# Mutations in a minibinder against CheY

The target was the chemotaxis protein CheY from Rhodobacterales.

Target sequence: MIPTFVVDDVASDRYIARRRLTKNGHFHPIRESADGTEFLERFFATDRPAPDKDTPPELILLDINMPELDGFETIEELKRRRSAADADKQVVALFSSSDNERDQERSQLSGVVEHFFTKPISDAAIEEILETYRARGYL

Starting binder: QSSEEAIERFFKEFEDFDDDELYEFLQYLEEVLREYERNGKDNSSQSKFLIRQIRLLKEEMEKRKKKKQ

Every structure and binding effect described here was computed rather than measured.

## Leucine 50 to glutamine, glutamine 53 to leucine

This candidate's predicted affinity came out behind that of the starting binder, which remained the baseline. Binder Gln53 had hydrogen-bonded to target Ser12, whereas leucine only grazed it, a plausible cause of the decline. Binder Gln50 added only a glancing contact with target Ala11.

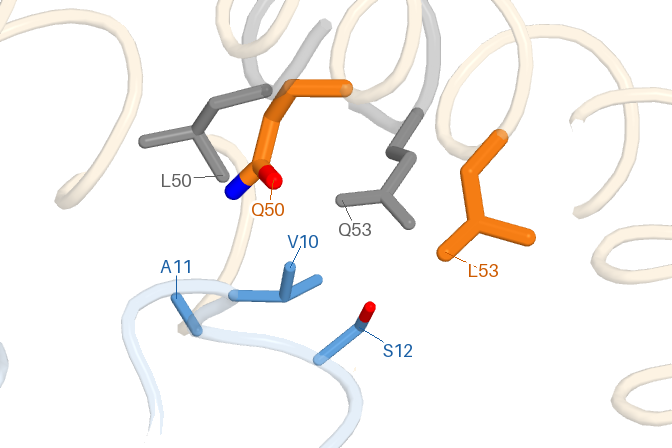
Leucine 50 to glutamine and glutamine 53 to leucine (old side chains gray, new orange), with target Ala11 and Ser12 (blue). These views use one predicted model apiece and draw its polar contacts as dashes; only those that persist from model to model count as bonds in the text.

## Glutamate 21 to glutamine, phenylalanine 25 to valine

The modelled hold was neither tighter nor looser, and the baseline stayed. Binder position 21 lost its salt bridges to target Arg19 and Lys23, while the smaller Val25 retained target Tyr15 but lost Ser12. New packing by binder Phe14 and Tyr36 may have compensated.

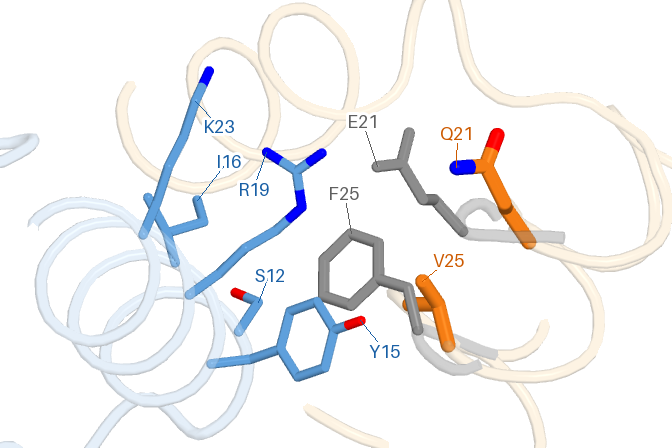
Glutamate 21 to glutamine and phenylalanine 25 to valine, with target Tyr15, Arg19 and Lys23.

## Phenylalanine 17 to isoleucine, glutamate 21 to lysine, leucine 29 to valine

The baseline was predicted to remain the far better binder, and no reliable complex emerged. Lysine reversed a charge facing target Arg19 and Lys23, probably causing repulsion, while the other mutations shrank two packing residues.

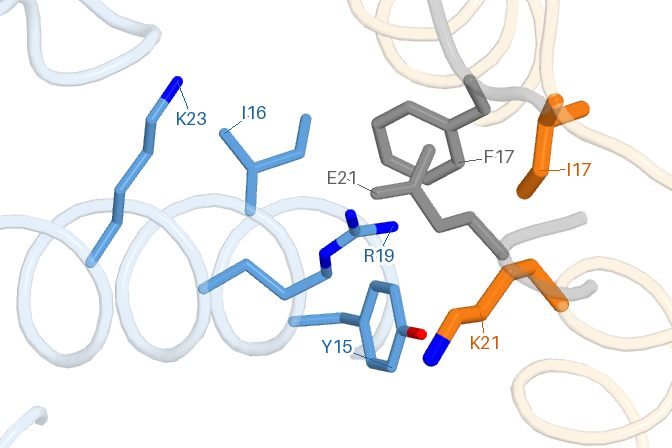
Phenylalanine 17 to isoleucine and glutamate 21 to lysine, with target Ile16, Arg19 and Lys23.

## Glutamate 24 to lysine, leucine 29 to valine

This candidate underperformed the baseline in predicted binding. Binder position 24 stayed peripheral. Binder Leu29 had rested against target Ala11 and Ser12, but valine scarcely reached Ser12, suggesting it was too short for this surface.

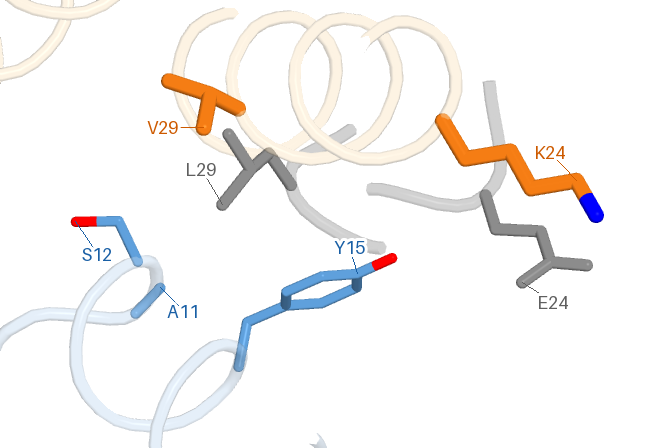
Glutamate 24 to lysine and leucine 29 to valine, with target Ala11, Ser12 and Tyr15.

## Glutamate 21 to aspartate, lysine 41 to serine, phenylalanine 49 to alanine

After these mutations, the modelled binder held on more loosely. Its shorter Asp21 reached target Arg19 but not Lys23, and Ala49 gave up packing against target Val10. Either loss could have mattered; position 41 lay outside the interface.

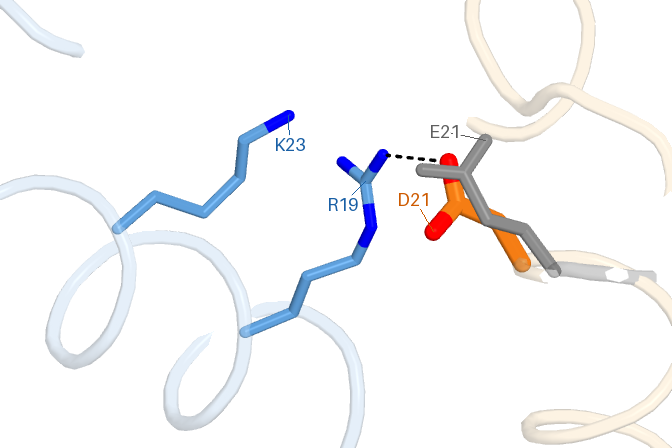
Glutamate 21 to aspartate, with target Arg19 and Lys23.

## Arginine 9 to glutamine, phenylalanine 25 to leucine

Computed affinity fell behind the baseline's. Binder Arg9 had formed a salt bridge with target Asp13 and lain against Lys119 and Pro120; the neutral, shorter glutamine merely brushed Pro120. Binder Leu25 kept target Tyr15 but lost Ser12.

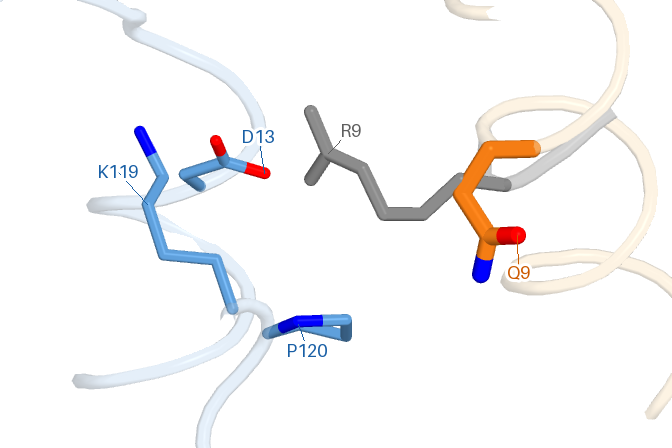
Arginine 9 to glutamine, with target Asp13, Lys119 and Pro120.

## Glutamate 24 to proline, serine 45 to arginine, glutamine 46 to lysine

The predicted effect was a tighter hold, and this candidate became the baseline. Binder Lys46 formed a salt bridge with target Asp9, which glutamine had only skimmed. Binder Pro24 stayed peripheral and Arg45 made no lasting contact. Elsewhere, binder Asp16 paired with target Arg19, and binder Phe25 reached target Ile16. The new charge pairs may have helped, although no mutation was isolated.

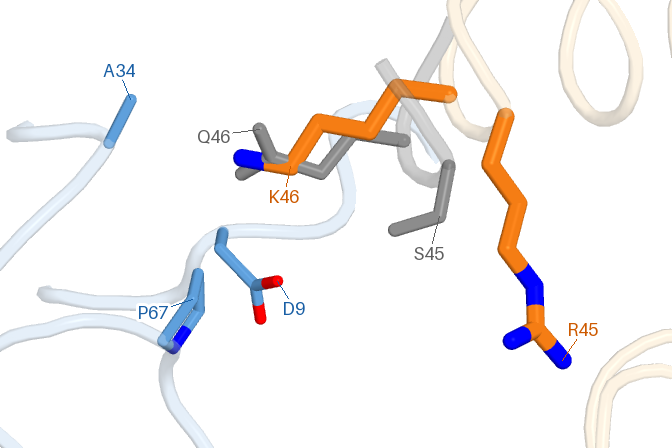
Serine 45 to arginine and glutamine 46 to lysine, with target Asp9, Ala34 and Pro67.

## Arginine 9 to proline, glutamate 21 to alanine, phenylalanine 25 to valine

Adopting these mutations would have given a far poorer predicted binder, with no dependable placement. They removed the partners of target Asp13 and Lys23 and shrank a packing residue. Proline may also have disturbed the binder's first helix.

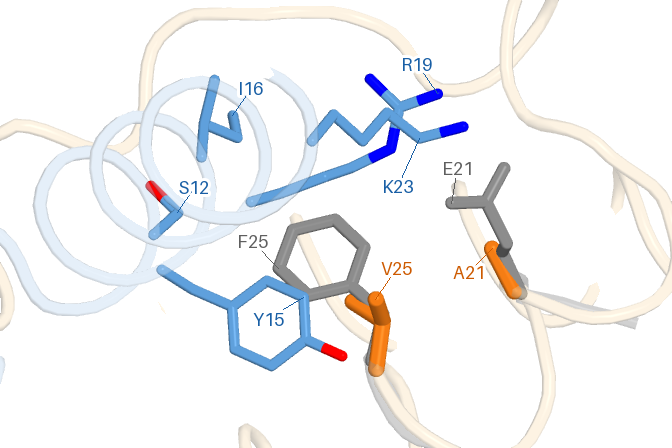
Glutamate 21 to alanine and phenylalanine 25 to valine, laid onto the earlier pose, with target Tyr15, Arg19 and Lys23.

## Glutamine 1 to arginine, glutamate 21 to methionine

The candidate greatly underperformed the baseline in computed binding and could not be placed confidently. Binder Gln1 had been marginal, so the loss of salt bridges from position 21 to target Arg19 and Lys23 seemed the likelier cause, although an earlier candidate had tolerated it.

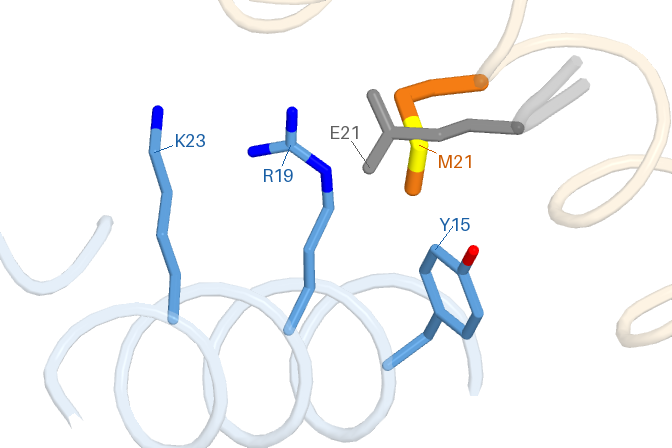
Glutamate 21 to methionine, with target Tyr15, Arg19 and Lys23.

## Phenylalanine 10 to leucine, glutamate 31 to glycine, arginine 34 to alanine

With these mutations, the binder was predicted to hold on more tightly, and it became the baseline. Its Leu10 touched target Ser12 more lightly than phenylalanine had, and positions 31 and 34 remained without stable contacts. Binder Glu5 and Asp16 gained hydrogen bonds to target Ser97 and Arg19, respectively, while binder Lys46 lost its salt bridge. Contacts at the mutated positions did not explain the gain.

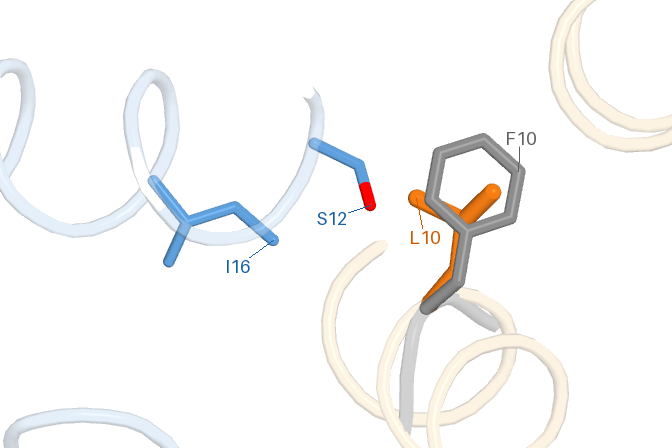
Phenylalanine 10 to leucine, with target Ser12 and Ile16.

## Glutamate 13 to valine, phenylalanine 17 to histidine, leucine 50 to phenylalanine

Predicted affinity came out far behind the baseline's. The binder's loop residue Phe17 had nestled against target Tyr15, Ile16 and Arg19; the more polar histidine kept none of these contacts, probably contributing to the decline. Binder Val13 still packed but could not form glutamate's salt bridge to target Arg20, and position 50 stayed marginal.

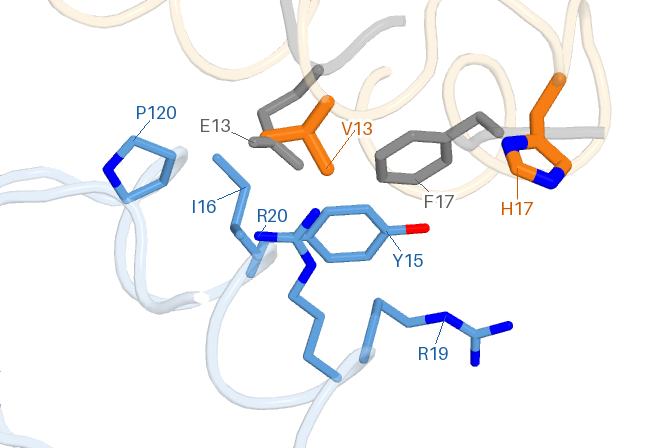
Glutamate 13 to valine and phenylalanine 17 to histidine, with target Tyr15, Ile16, Arg19 and Arg20.

## Glutamate 13 to serine, leucine 29 to lysine, glutamine 53 to lysine

The computed hold was far looser, with no trustworthy pose. Serine removed the charge paired with target Arg20, and two lysines near target Ala11 and Ser12 were probably costly to bury.

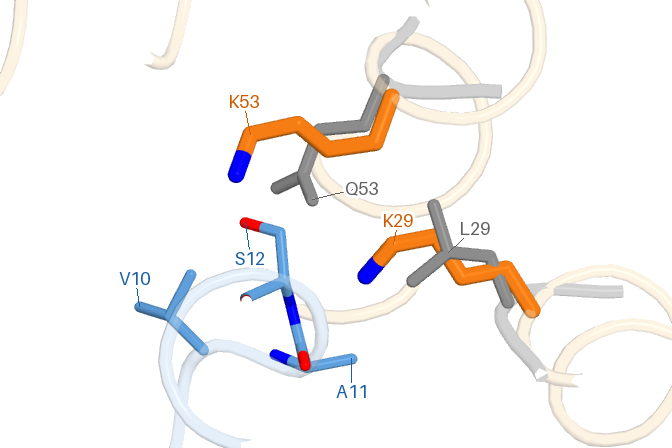
Leucine 29 to lysine and glutamine 53 to lysine, laid onto the earlier pose, with target Ala11 and Ser12.

## Phenylalanine 17 to methionine, glutamate 21 to glutamine, phenylalanine 25 to isoleucine

The baseline was expected to bind far better than this candidate, whose placement was uncertain. Two rings covering target Tyr15 and Ile16 disappeared along with a salt-bridging carboxylate, and their effects could not be separated.

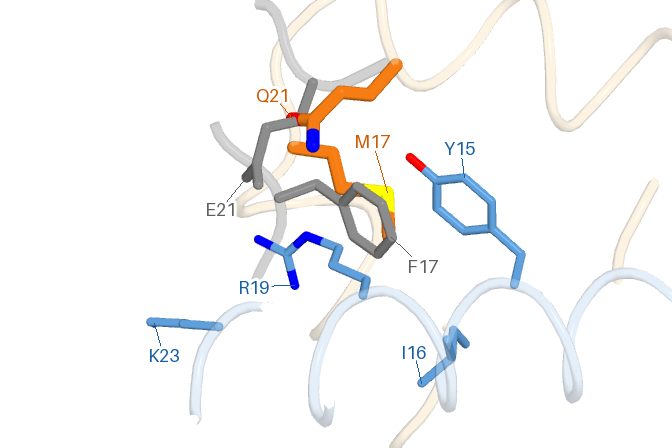
Phenylalanine 17 to methionine and glutamate 21 to glutamine, with target Tyr15, Ile16, Arg19 and Lys23.

## Glutamine 1 to serine, phenylalanine 25 to isoleucine

This candidate fell far short of the baseline in predicted binding and gave no reliable complex. Binder Gln1 had lacked stable contacts, pointing to the loss of Phe25's packing across target Ser12, Tyr15 and Ile16. Valine had been tolerated there in the starting binder, so reliance on the ring may have depended on the surrounding sequence.

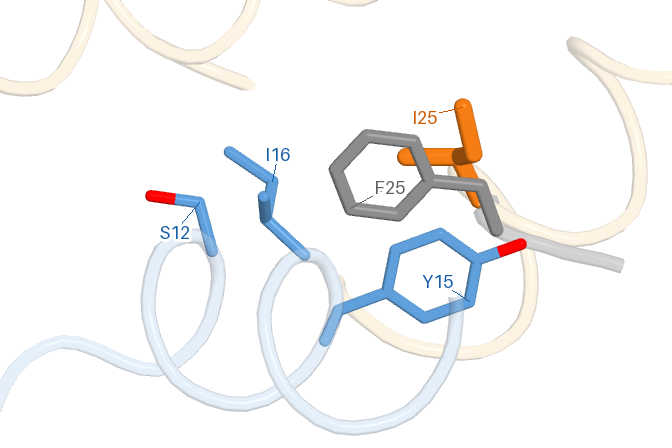
Phenylalanine 25 to isoleucine, with target Ser12, Tyr15 and Ile16.

## Glutamate 13 to alanine, phenylalanine 17 to tyrosine, leucine 29 to tyrosine

After these mutations, the binder was predicted to hold on far more loosely, without a settled pose. Alanine removed the salt bridge to target Arg20. Binder Tyr29 may have crowded target Ala11 and Ser12, while binder Tyr17 may have buried an unpaired hydroxyl.

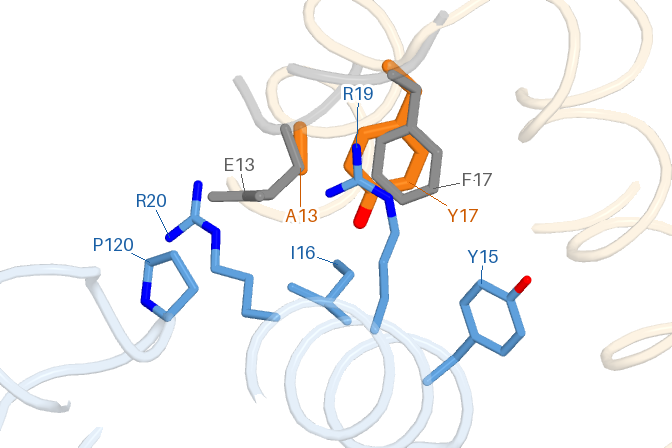
Glutamate 13 to alanine and phenylalanine 17 to tyrosine, laid onto the earlier pose, with target Tyr15, Ile16 and Arg20.

## Glutamine 1 to leucine, glutamate 21 to glutamine, leucine 50 to isoleucine

Modelled affinity trailed the baseline's by a wide margin, and the pose shifted. Binder Gln21 replaced two salt bridges with a hydrogen bond to target Arg19. Binder Leu1 leaned on target Ser97, which lost its hydrogen bond to binder Glu5. Position 50 remained marginal.

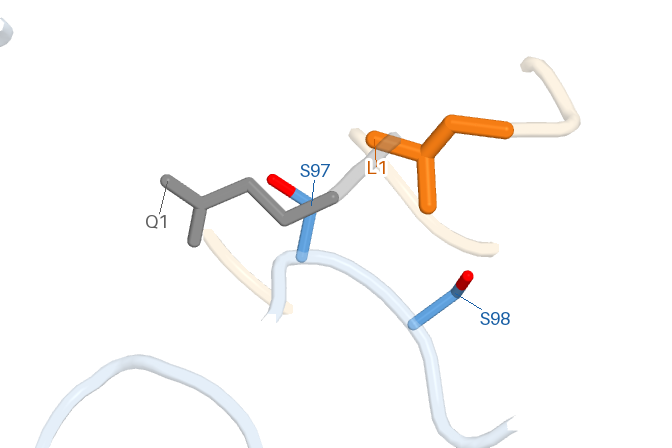
Glutamine 1 to leucine, the old binder laid onto the new pose, with target Ser97 and Ser98.

## Glutamate 13 to alanine, glutamine 53 to glutamate

The predicted hold tightened, making this candidate the baseline. Binder Ala13 kept its packing against target Ile16 but lost Pro120 and the Arg20 salt bridge, which thus appeared dispensable. Binder Glu53 preserved the hydrogen bond to target Ser12. A carboxylate may have accepted that bond more strongly, but neither mutation was tested alone.

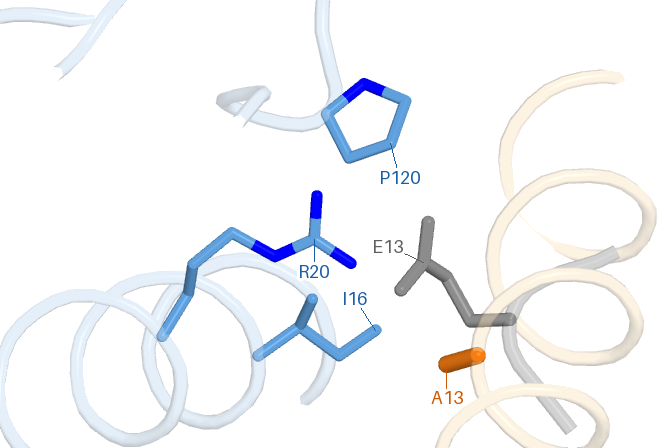
Glutamate 13 to alanine, with target Ile16, Arg20 and Pro120.

## Glutamate 21 to tryptophan, proline 24 to valine, phenylalanine 25 to leucine

The baseline remained by far the better predicted binder. In a shifted pose, binder Trp21 traded salt bridges for packing against target Tyr15 and Arg19. Binder Leu25 retained only target Tyr15, and position 24 stayed peripheral. Binder Asp16 also lost target Arg19, suggesting that bulk was a poor substitute for charge pairing.

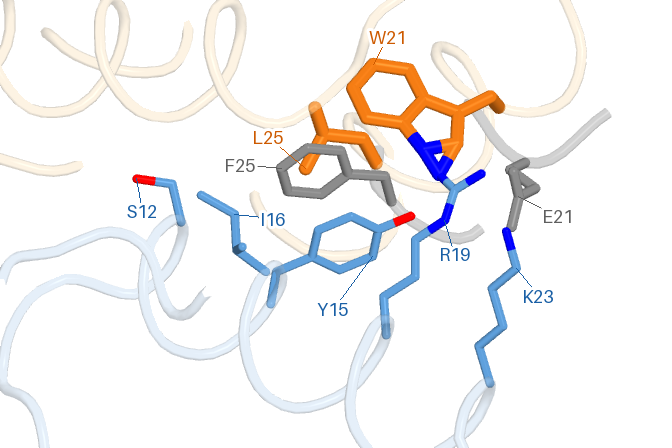
Glutamate 21 to tryptophan and phenylalanine 25 to leucine, with target Tyr15, Arg19 and Lys23.

## The final design and the target's preferences

The best design carried Leu10, Ala13, Pro24, Gly31, Ala34, Arg45, Lys46 and Glu53. It had a confidently modelled interface and was predicted to bind far better than the starting binder.

Final sequence: QSSEEAIERLFKAFEDFDDDELYPFLQYLEGVLAEYERNGKDNSRKSKFLIREIRLLKEEMEKRKKKKQ

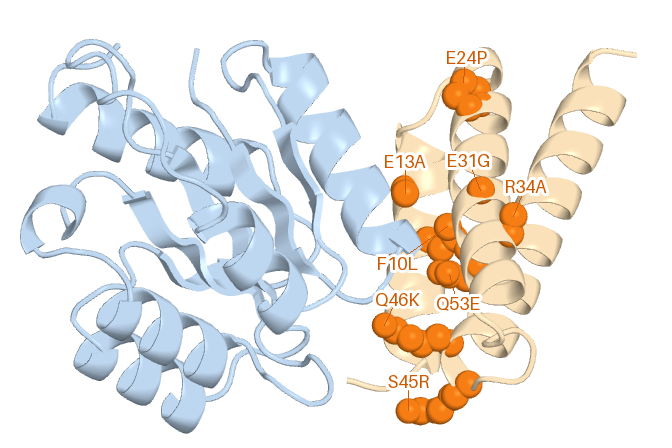
The final complex, with the target pale blue, the binder pale orange and mutated side chains as orange spheres.

The predictions favored a nonpolar centre, with binder Phe17 and Phe25 over target Tyr15 and Ile16, and binder Tyr28, Leu29 and Val32 around target Ala11. Complementary charges flanked it: binder Asp16 and Glu21 faced target Arg19, Arg20 and Lys23, and binder Arg9 paired with target Asp13. They also favored a hydrogen-bond acceptor at binder position 53 for target Ser12, while alanine sufficed at position 13.

Because mutations always came in groups, what to avoid could only be inferred. Candidates fared worse in predicted binding whenever they replaced binder Arg9, Phe17 or Leu29, or put leucine or lysine at position 53. With one exception, so did those that replaced binder Glu21 or Phe25.